# Designing a minibinder for the ribonuclease P protein component

The target is the ribonuclease P protein component from Eubacteriales.

Target sequence: MSEFITLKDNRDFSRLYRRGKSFVSPVLVTYVIKNKSDNLRFGITTGKKVGKAVKRTRARRVIRAAYYQLYNDLKPGYDFVFVARSKTPFVKSQKVYDAMKNHLESAGVLKK

Starting binder sequence: QYVYDPGLSPELQALAKRFFEELERMPDEPDPDDPEGPDGGSRELSDEAADALNRLVDGIEAYFEAKEAAQ

Structure prediction before any mutation:
Amino acid sequence: MSEFITLKDNRDFSRLYRRGKSFVSPVLVTYVIKNKSDNLRFGITTGKKVGKAVKRTRARRVIRAAYYQLYNDLKPGYDFVFVARSKTPFVKSQKVYDAMKNHLESAGVLKK
Amino acid sequence: QYVYDPGLSPELQALAKRFFEELERMPDEPDPDDPEGPDGGSRELSDEAADALNRLVDGIEAYFEAKEAAQ
Repeated sequence: MSEFITLKDNRDFSRLYRRGKSFVSPVLVTYVIKNKSDNLRFGITTGKKVGKAVKRTRARRVIRAAYYQLYNDLKPGYDFVFVARSKTPFVKSQKVYDAMKNHLESAGVLKK
Repeated sequence: QYVYDPGLSPELQALAKRFFEELERMPDEPDPDDPEGPDGGSRELSDEAADALNRLVDGIEAYFEAKEAAQ
């Protein structure tokens, strides 16, 4: 888990929001942009409309689980921001995985 | 699902601009509620930024729903 590279600064998140491709579904928003390295980096965004702290924690956990399951299928050199929506903590984790996979397929960043 | 391009309409551009304005006011700090700590890669939006993002996302969905209904 510590080997996954995360976005560290608001500037990195802002670049995704301003310049990235975005994909919207009821349970997840995904932003994707090509970076200048061979690394994969990700960030997660929540807000109080997702719910109280325990619901925000679940939202982050299901998003991370989906990303970790897809990690080895990703082409190198992309940054991602995943945004939890109000439904995210209330759906089965498989629905978040399916939404993320569909967004990444549409972005053309899956190896197959 | 919907692919967002900020140039799709003046209405979506205005919603995105409001979101960007609220982002600029936020402190550059990791989410304090994330048990993974500062390396977890999470941010909690301010109430104002979260409201602005929700309006943008709702606008994106409405834009594509209206486009589909017009076909």

All structures and binding effects described here are computed, and only experiments could confirm them.

## The strands and the first helix

What does V3L do in the binder's first strand? It is predicted to weaken binding, so the starting design remains the baseline. The binder's Val3 rests against target Phe23, whereas leucine reaches target Tyr17 and Tyr31. Binder Tyr2 and Tyr4 lose their backbone hydrogen bonds to target Val24 and Ser22, suggesting that leucine fits only at the expense of strand pairing.

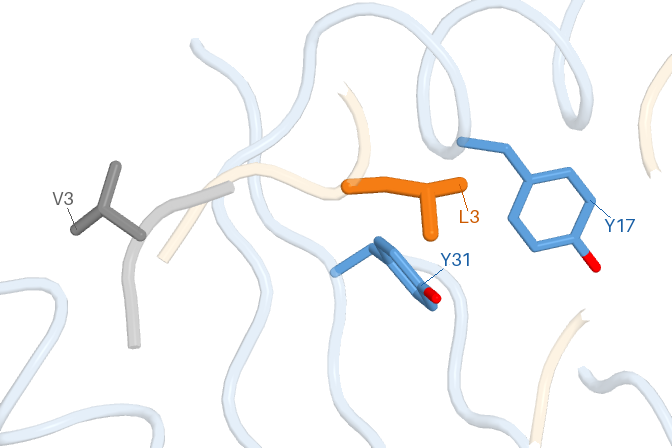
V3L is shown with the old binder laid onto the new pose, the old side chain in gray, the new in orange, and target Tyr17 and Tyr31 in blue. Here and below, any dashes link polar atoms that lie close in one sampled model; the discussion ignores those that don't recur across predictions.

How does S42W, in the second strand, fare? This candidate comes out behind in the prediction. Tryptophan keeps serine's contact with target Ile44 and adds Arg60, but binder Asp28 loses its hold on target Asp9 and Asn10. Making room for the ring may displace the binder's long loop.

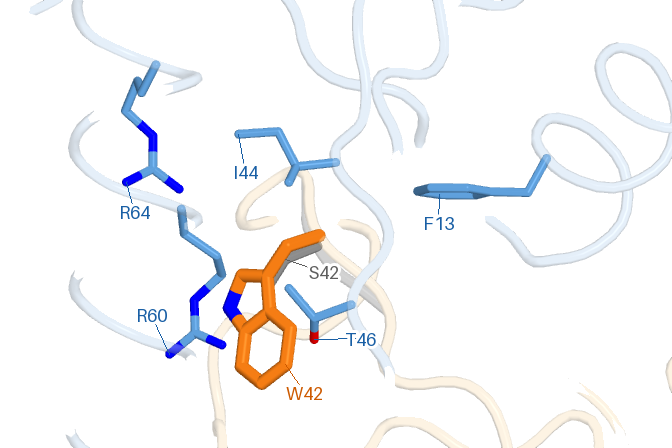
S42W is shown with target Phe13, Ile44, Thr46, Arg60 and Arg64.

What follows from F20W+E36G, in the first helix and the long loop? The pair is predicted to be deleterious. Binder Phe20 lies against target Tyr17 and Arg18, and tryptophan keeps only Arg18. Glycine gives up the contact between binder Glu36 and target Arg64, while binder Asp39 lets go of target Thr6 and Lys8. Either mutation could be responsible.

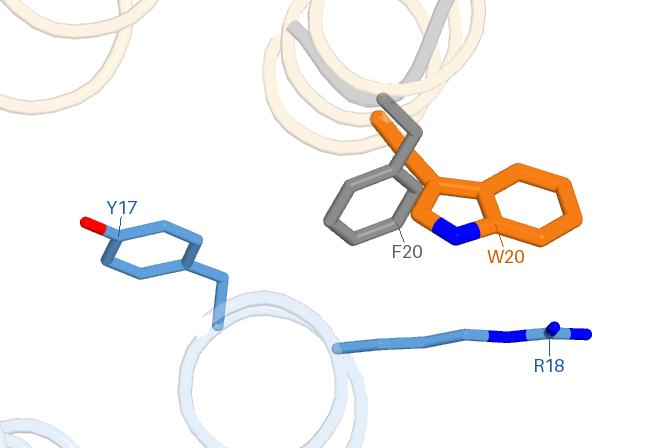
F20W is shown beside target Tyr17 and Arg18.

What is the effect of E44W in the second strand? The candidate is predicted to bind more weakly. Binder Glu44 forms a salt bridge with target Arg56, but tryptophan only grazes target Thr46. The charge pair seems to be surrendered with little packing in return.

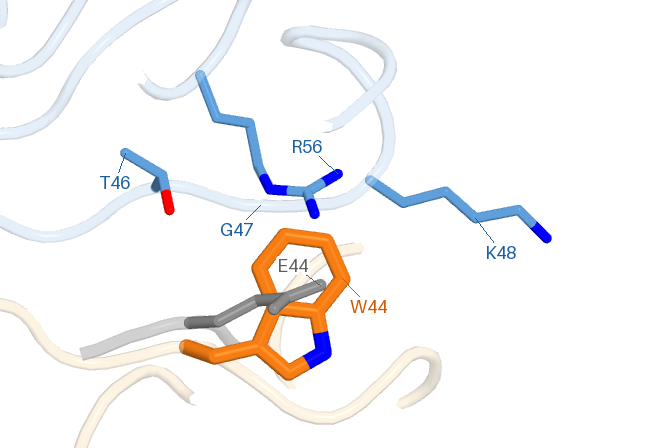
E44W is shown with target Thr46, Gly47, Lys48 and Arg56.

And R43V, one position earlier? By the model, this candidate is less likely to bind. Like arginine, valine touches target Phe13 and pairs its backbone with target Ile44 and Thr46. Its short, nonpolar side chain cannot reproduce arginine's hydrogen bonds to target Asn10 and the Lys8 backbone, which probably explains the setback.

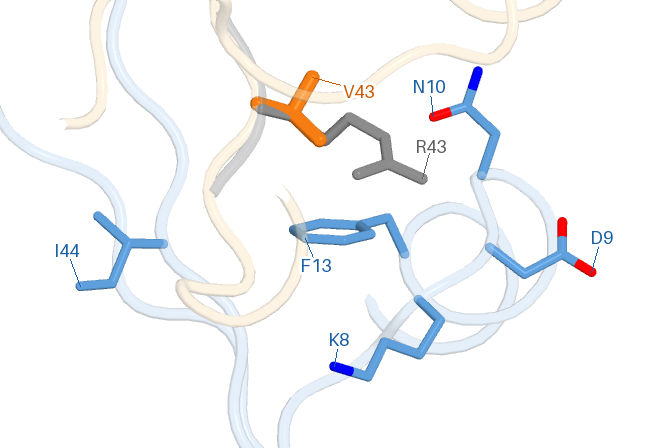
R43V is shown among target Lys8, Asp9, Asn10, Phe13 and Ile44.

## The long loop and its flanks

How does D28Q+G41S, within the long loop, compare with the baseline? It falls behind in the prediction. Glutamine removes the like-charge pairing of binder Asp28 with target Asp9 and hydrogen-bonds to target Tyr17. Serine keeps glycine's backbone bond to target Ile44 and reaches Thr6 and Arg64. However, binder Pro27, Asp39 and Gly40 lose polar links to target Asn10, Lys8 and Arg64, respectively. These losses may outweigh the gains, though neither mutation can be singled out.

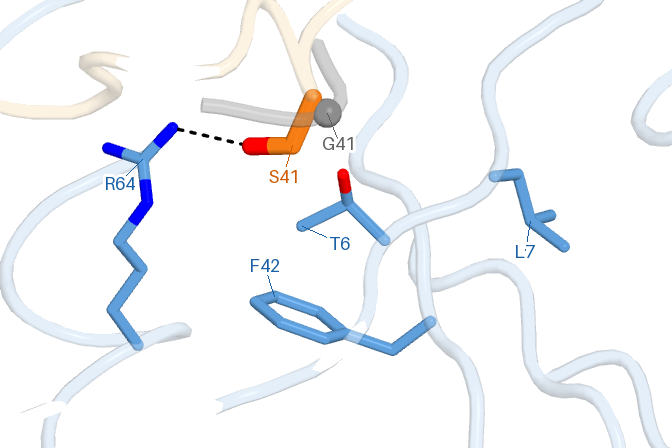
G41S is shown with target Thr6, Leu7, Phe42 and Arg64.

What happens with E24W in the first helix? It is predicted to weaken binding greatly. The salt bridge from binder Glu24 to target Arg18 gives way to glancing contact with target Ser14 and Arg18. The binder's first strand also loses its backbone pairing and its contact with target Phe23, so the large effect may reflect disruption well beyond one charge pair.

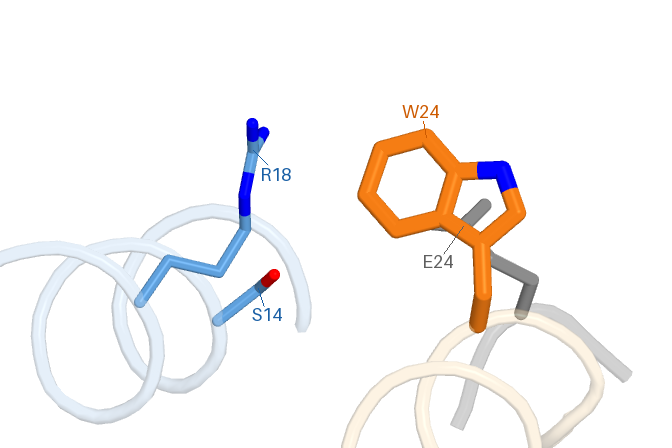
E24W is shown near target Ser14 and Arg18.

What does E44L do in the second strand? This candidate is predicted to bind more tightly and becomes the baseline. Leucine trades the salt bridge with target Arg56 for packing against that residue and target Gly47. Binder Asp33 gains contact with target Ala53, while binder Ser42 loses target Ile44. Arginine has a hydrocarbon stem as well as a charged tip, and leucine plausibly fits against it where the bulkier tryptophan does not.

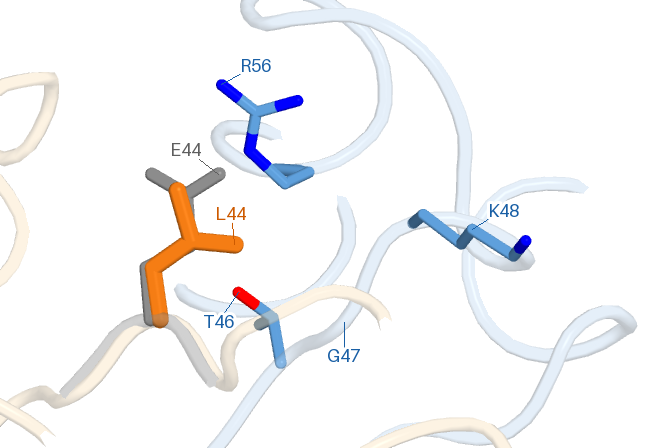
E44L is shown with target Thr46, Gly47, Lys48 and Arg56.

## The target's strands and basic patches

With E44L in place, how does V3I affect the first strand? It is predicted to be neutral and is not kept. In this baseline, binder Val3 only brushes target Ser22. Isoleucine sits against target Ser22 and Tyr31 and hydrogen-bonds to Ser22 through its backbone, yet these additions bring no evident advantage. Unlike leucine, it retains valine's strand-friendly β-branching, which may be why it is tolerated.

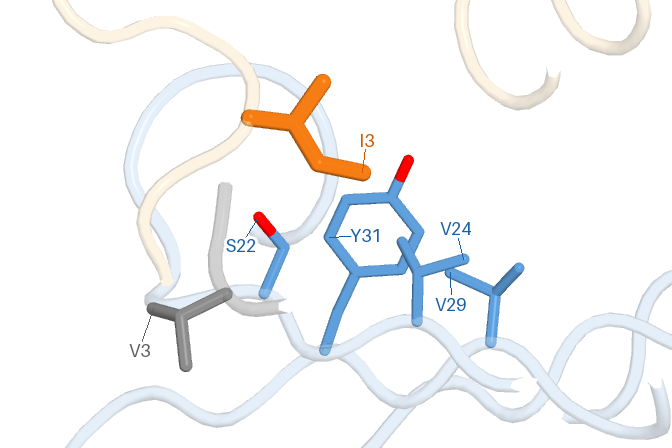
V3I is shown with target Ser22, Val24, Val29 and Tyr31, the old binder laid onto the new pose.

What about D34W in the long loop? The mutation is predicted to be deleterious. Binder Asp34 forms salt bridges with target Arg60 and Arg64, and tryptophan merely lies against them. Binder Asp33 also loses its backbone hydrogen bond to target Arg60. This patch appears to prefer a complementary charge to a large ring.

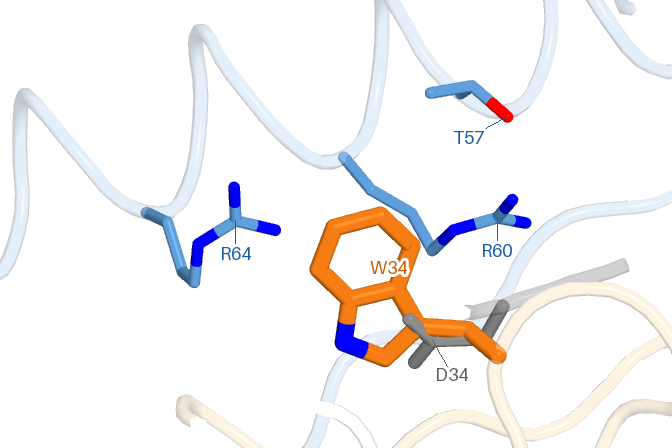
D34W is shown beside target Thr57, Arg60 and Arg64.

How does L45H+N54Y, just after the second strand and in the second helix, turn out? The candidate is predicted to bind more weakly. Binder Asn54 scarcely reaches target Lys49, whereas tyrosine settles against target Gly47, Lys49 and Val83 and hydrogen-bonds to the Gly47 and Ala84 backbones. Histidine, however, loses leucine's contact with target Thr45 and backbone pairing with Thr46, and the binder shifts position. The lost pairing may outweigh the new contacts, but neither mutation is tested alone.

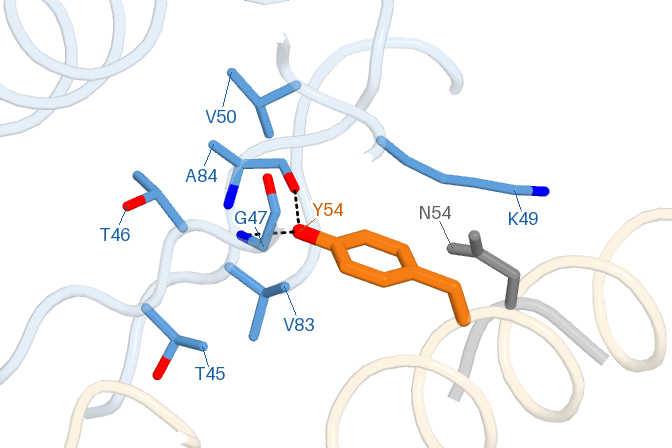
N54Y is shown with nearby target residues, including Gly47, Lys49, Val83 and Ala84.

What does R43M do in the second strand? It comes out behind in the prediction. Methionine preserves the backbone pairing and touches target Asn10 and Phe13, but lacks arginine's hydrogen bonds to target Lys8 and Asn10. Together with R43V, this suggests that a nonpolar side chain, long or short, cannot replace arginine's polar tip.

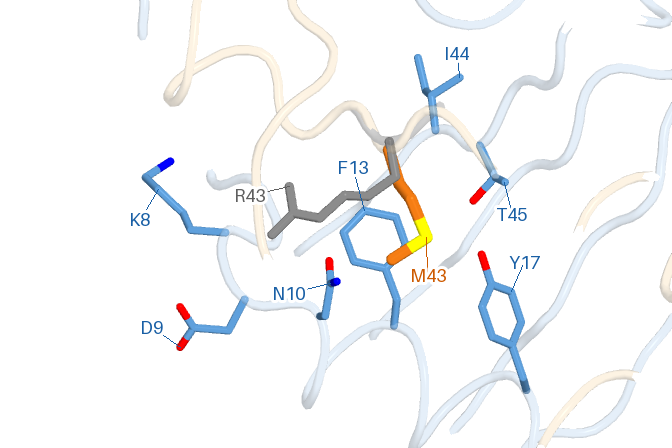
R43M is shown with surrounding target residues, including Lys8, Asn10 and Phe13.

## The loops and helices

What comes of D5E+D58E, which lengthens acidic side chains after the first strand and in the second helix? The pair is predicted to strengthen binding and joins E44L in the baseline. Binder Asp5 has no stable partner, but glutamate reaches target Lys21 and forms a salt bridge. Conversely, binder Glu58 loses the bridge that aspartate makes with target Arg85. Elsewhere, gains include a hydrogen bond from binder Gln1 to target Ser106. The new bridge is a plausible contributor, although no candidate isolates it.

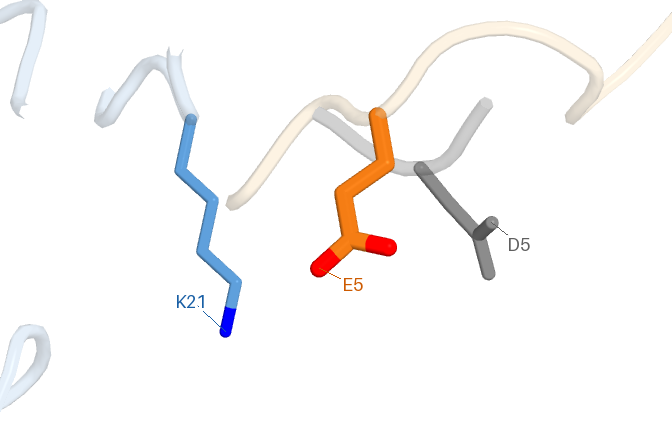
D5E is shown beside target Lys21.

How does G41S+R43Q fare, where the long loop enters the second strand? By the model, it is less likely to bind. Serine adds hydrogen bonds to the backbones of target Leu7 and Phe42. Glutamine bonds to target Asn10, Tyr17 and Thr45, but misses the Lys8 backbone that arginine reaches. Binder Asp39 loses its salt bridge to target Lys8, as it does in the other candidate containing G41S, so either mutation could be at fault.

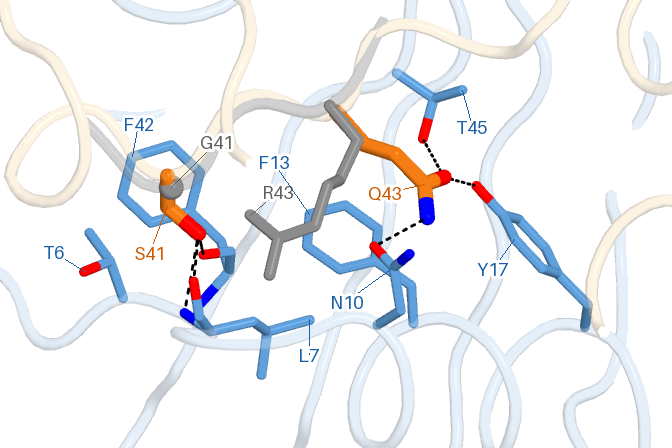
G41S+R43Q is shown with target Thr6, Leu7, Asn10, Phe13, Tyr17, Phe42 and Thr45.

What is the effect of F20G in the first helix? The candidate is predicted to bind far more weakly. Phenylalanine's ring covers target Tyr17 and Arg18, while glycine makes only faint contact with Arg18. Lost packing is the likely cause, and glycine's flexibility may also destabilize the helix.

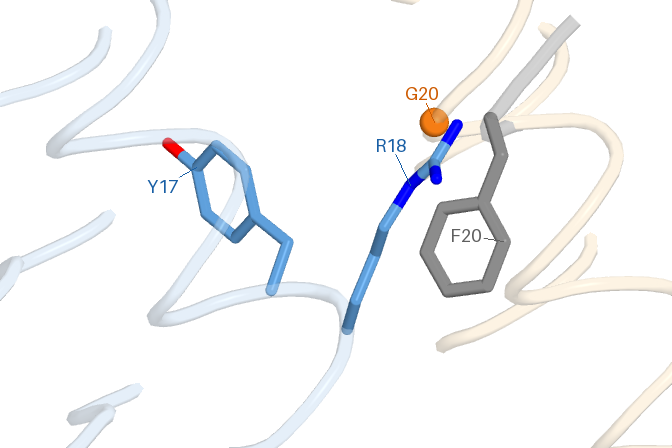
F20G is shown with target Tyr17 and Arg18.

And D47E, in the second helix? It comes out about level in the prediction, and the baseline stands. Binder Asp47 touches target Lys48, whereas glutamate finds no lasting partner, and binder Asp51 loses its salt bridge to the same lysine. These contacts may therefore contribute little.

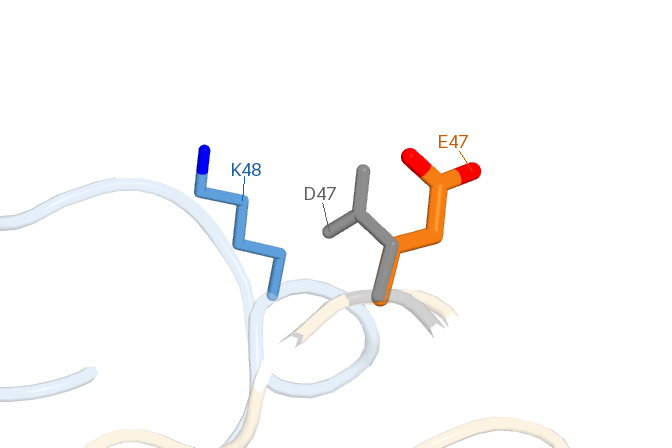
D47E is shown near target Lys48.

## The whole interface

The best design carries D5E+E44L+D58E. It comes out far ahead of the starting design in the prediction, and its interface is modelled with confidence.

Final binder sequence: QYVYEPGLSPELQALAKRFFEELERMPDEPDPDDPEGPDGGSRLLSDEAADALNRLVEGIEAYFEAKEAAQ

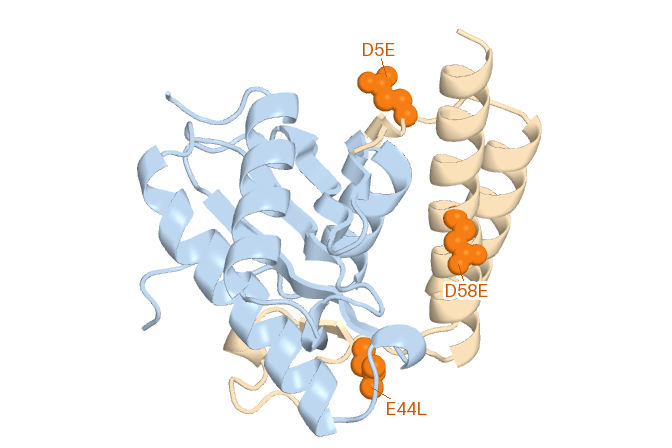
The final complex is shown with the target in pale blue, the binder in pale orange and the side chains of D5E+E44L+D58E as orange spheres.

What, then, does this target want from a binder? The predictions favor backbone pairing at two sites: binder Tyr2 and Tyr4 with target Val24 and Ser22, and binder Gly41, Arg43 and Leu45 with target Ile44 and Thr46. Along these stretches, they favor a β-branched residue at binder position 3, a small one at 42, arginine's hydrogen-bonding tip at 43, and a medium-sized aliphatic residue at 44 against target Arg56.

Around the strands, they favor phenylalanine at binder position 20 against target Tyr17 and Arg18, and acidic residues facing the target's basic ones: binder Glu24 to Arg18, Asp34 to Arg60 and Arg64, and probably Asp39 to Lys8 and Glu5 to Lys21.

They disfavor tryptophan at binder positions 24, 34, 42 and 44, glycine at 20, and nonpolar replacements at 43. They also argue against gaining side-chain contacts at the cost of strand pairing or the long loop's polar links.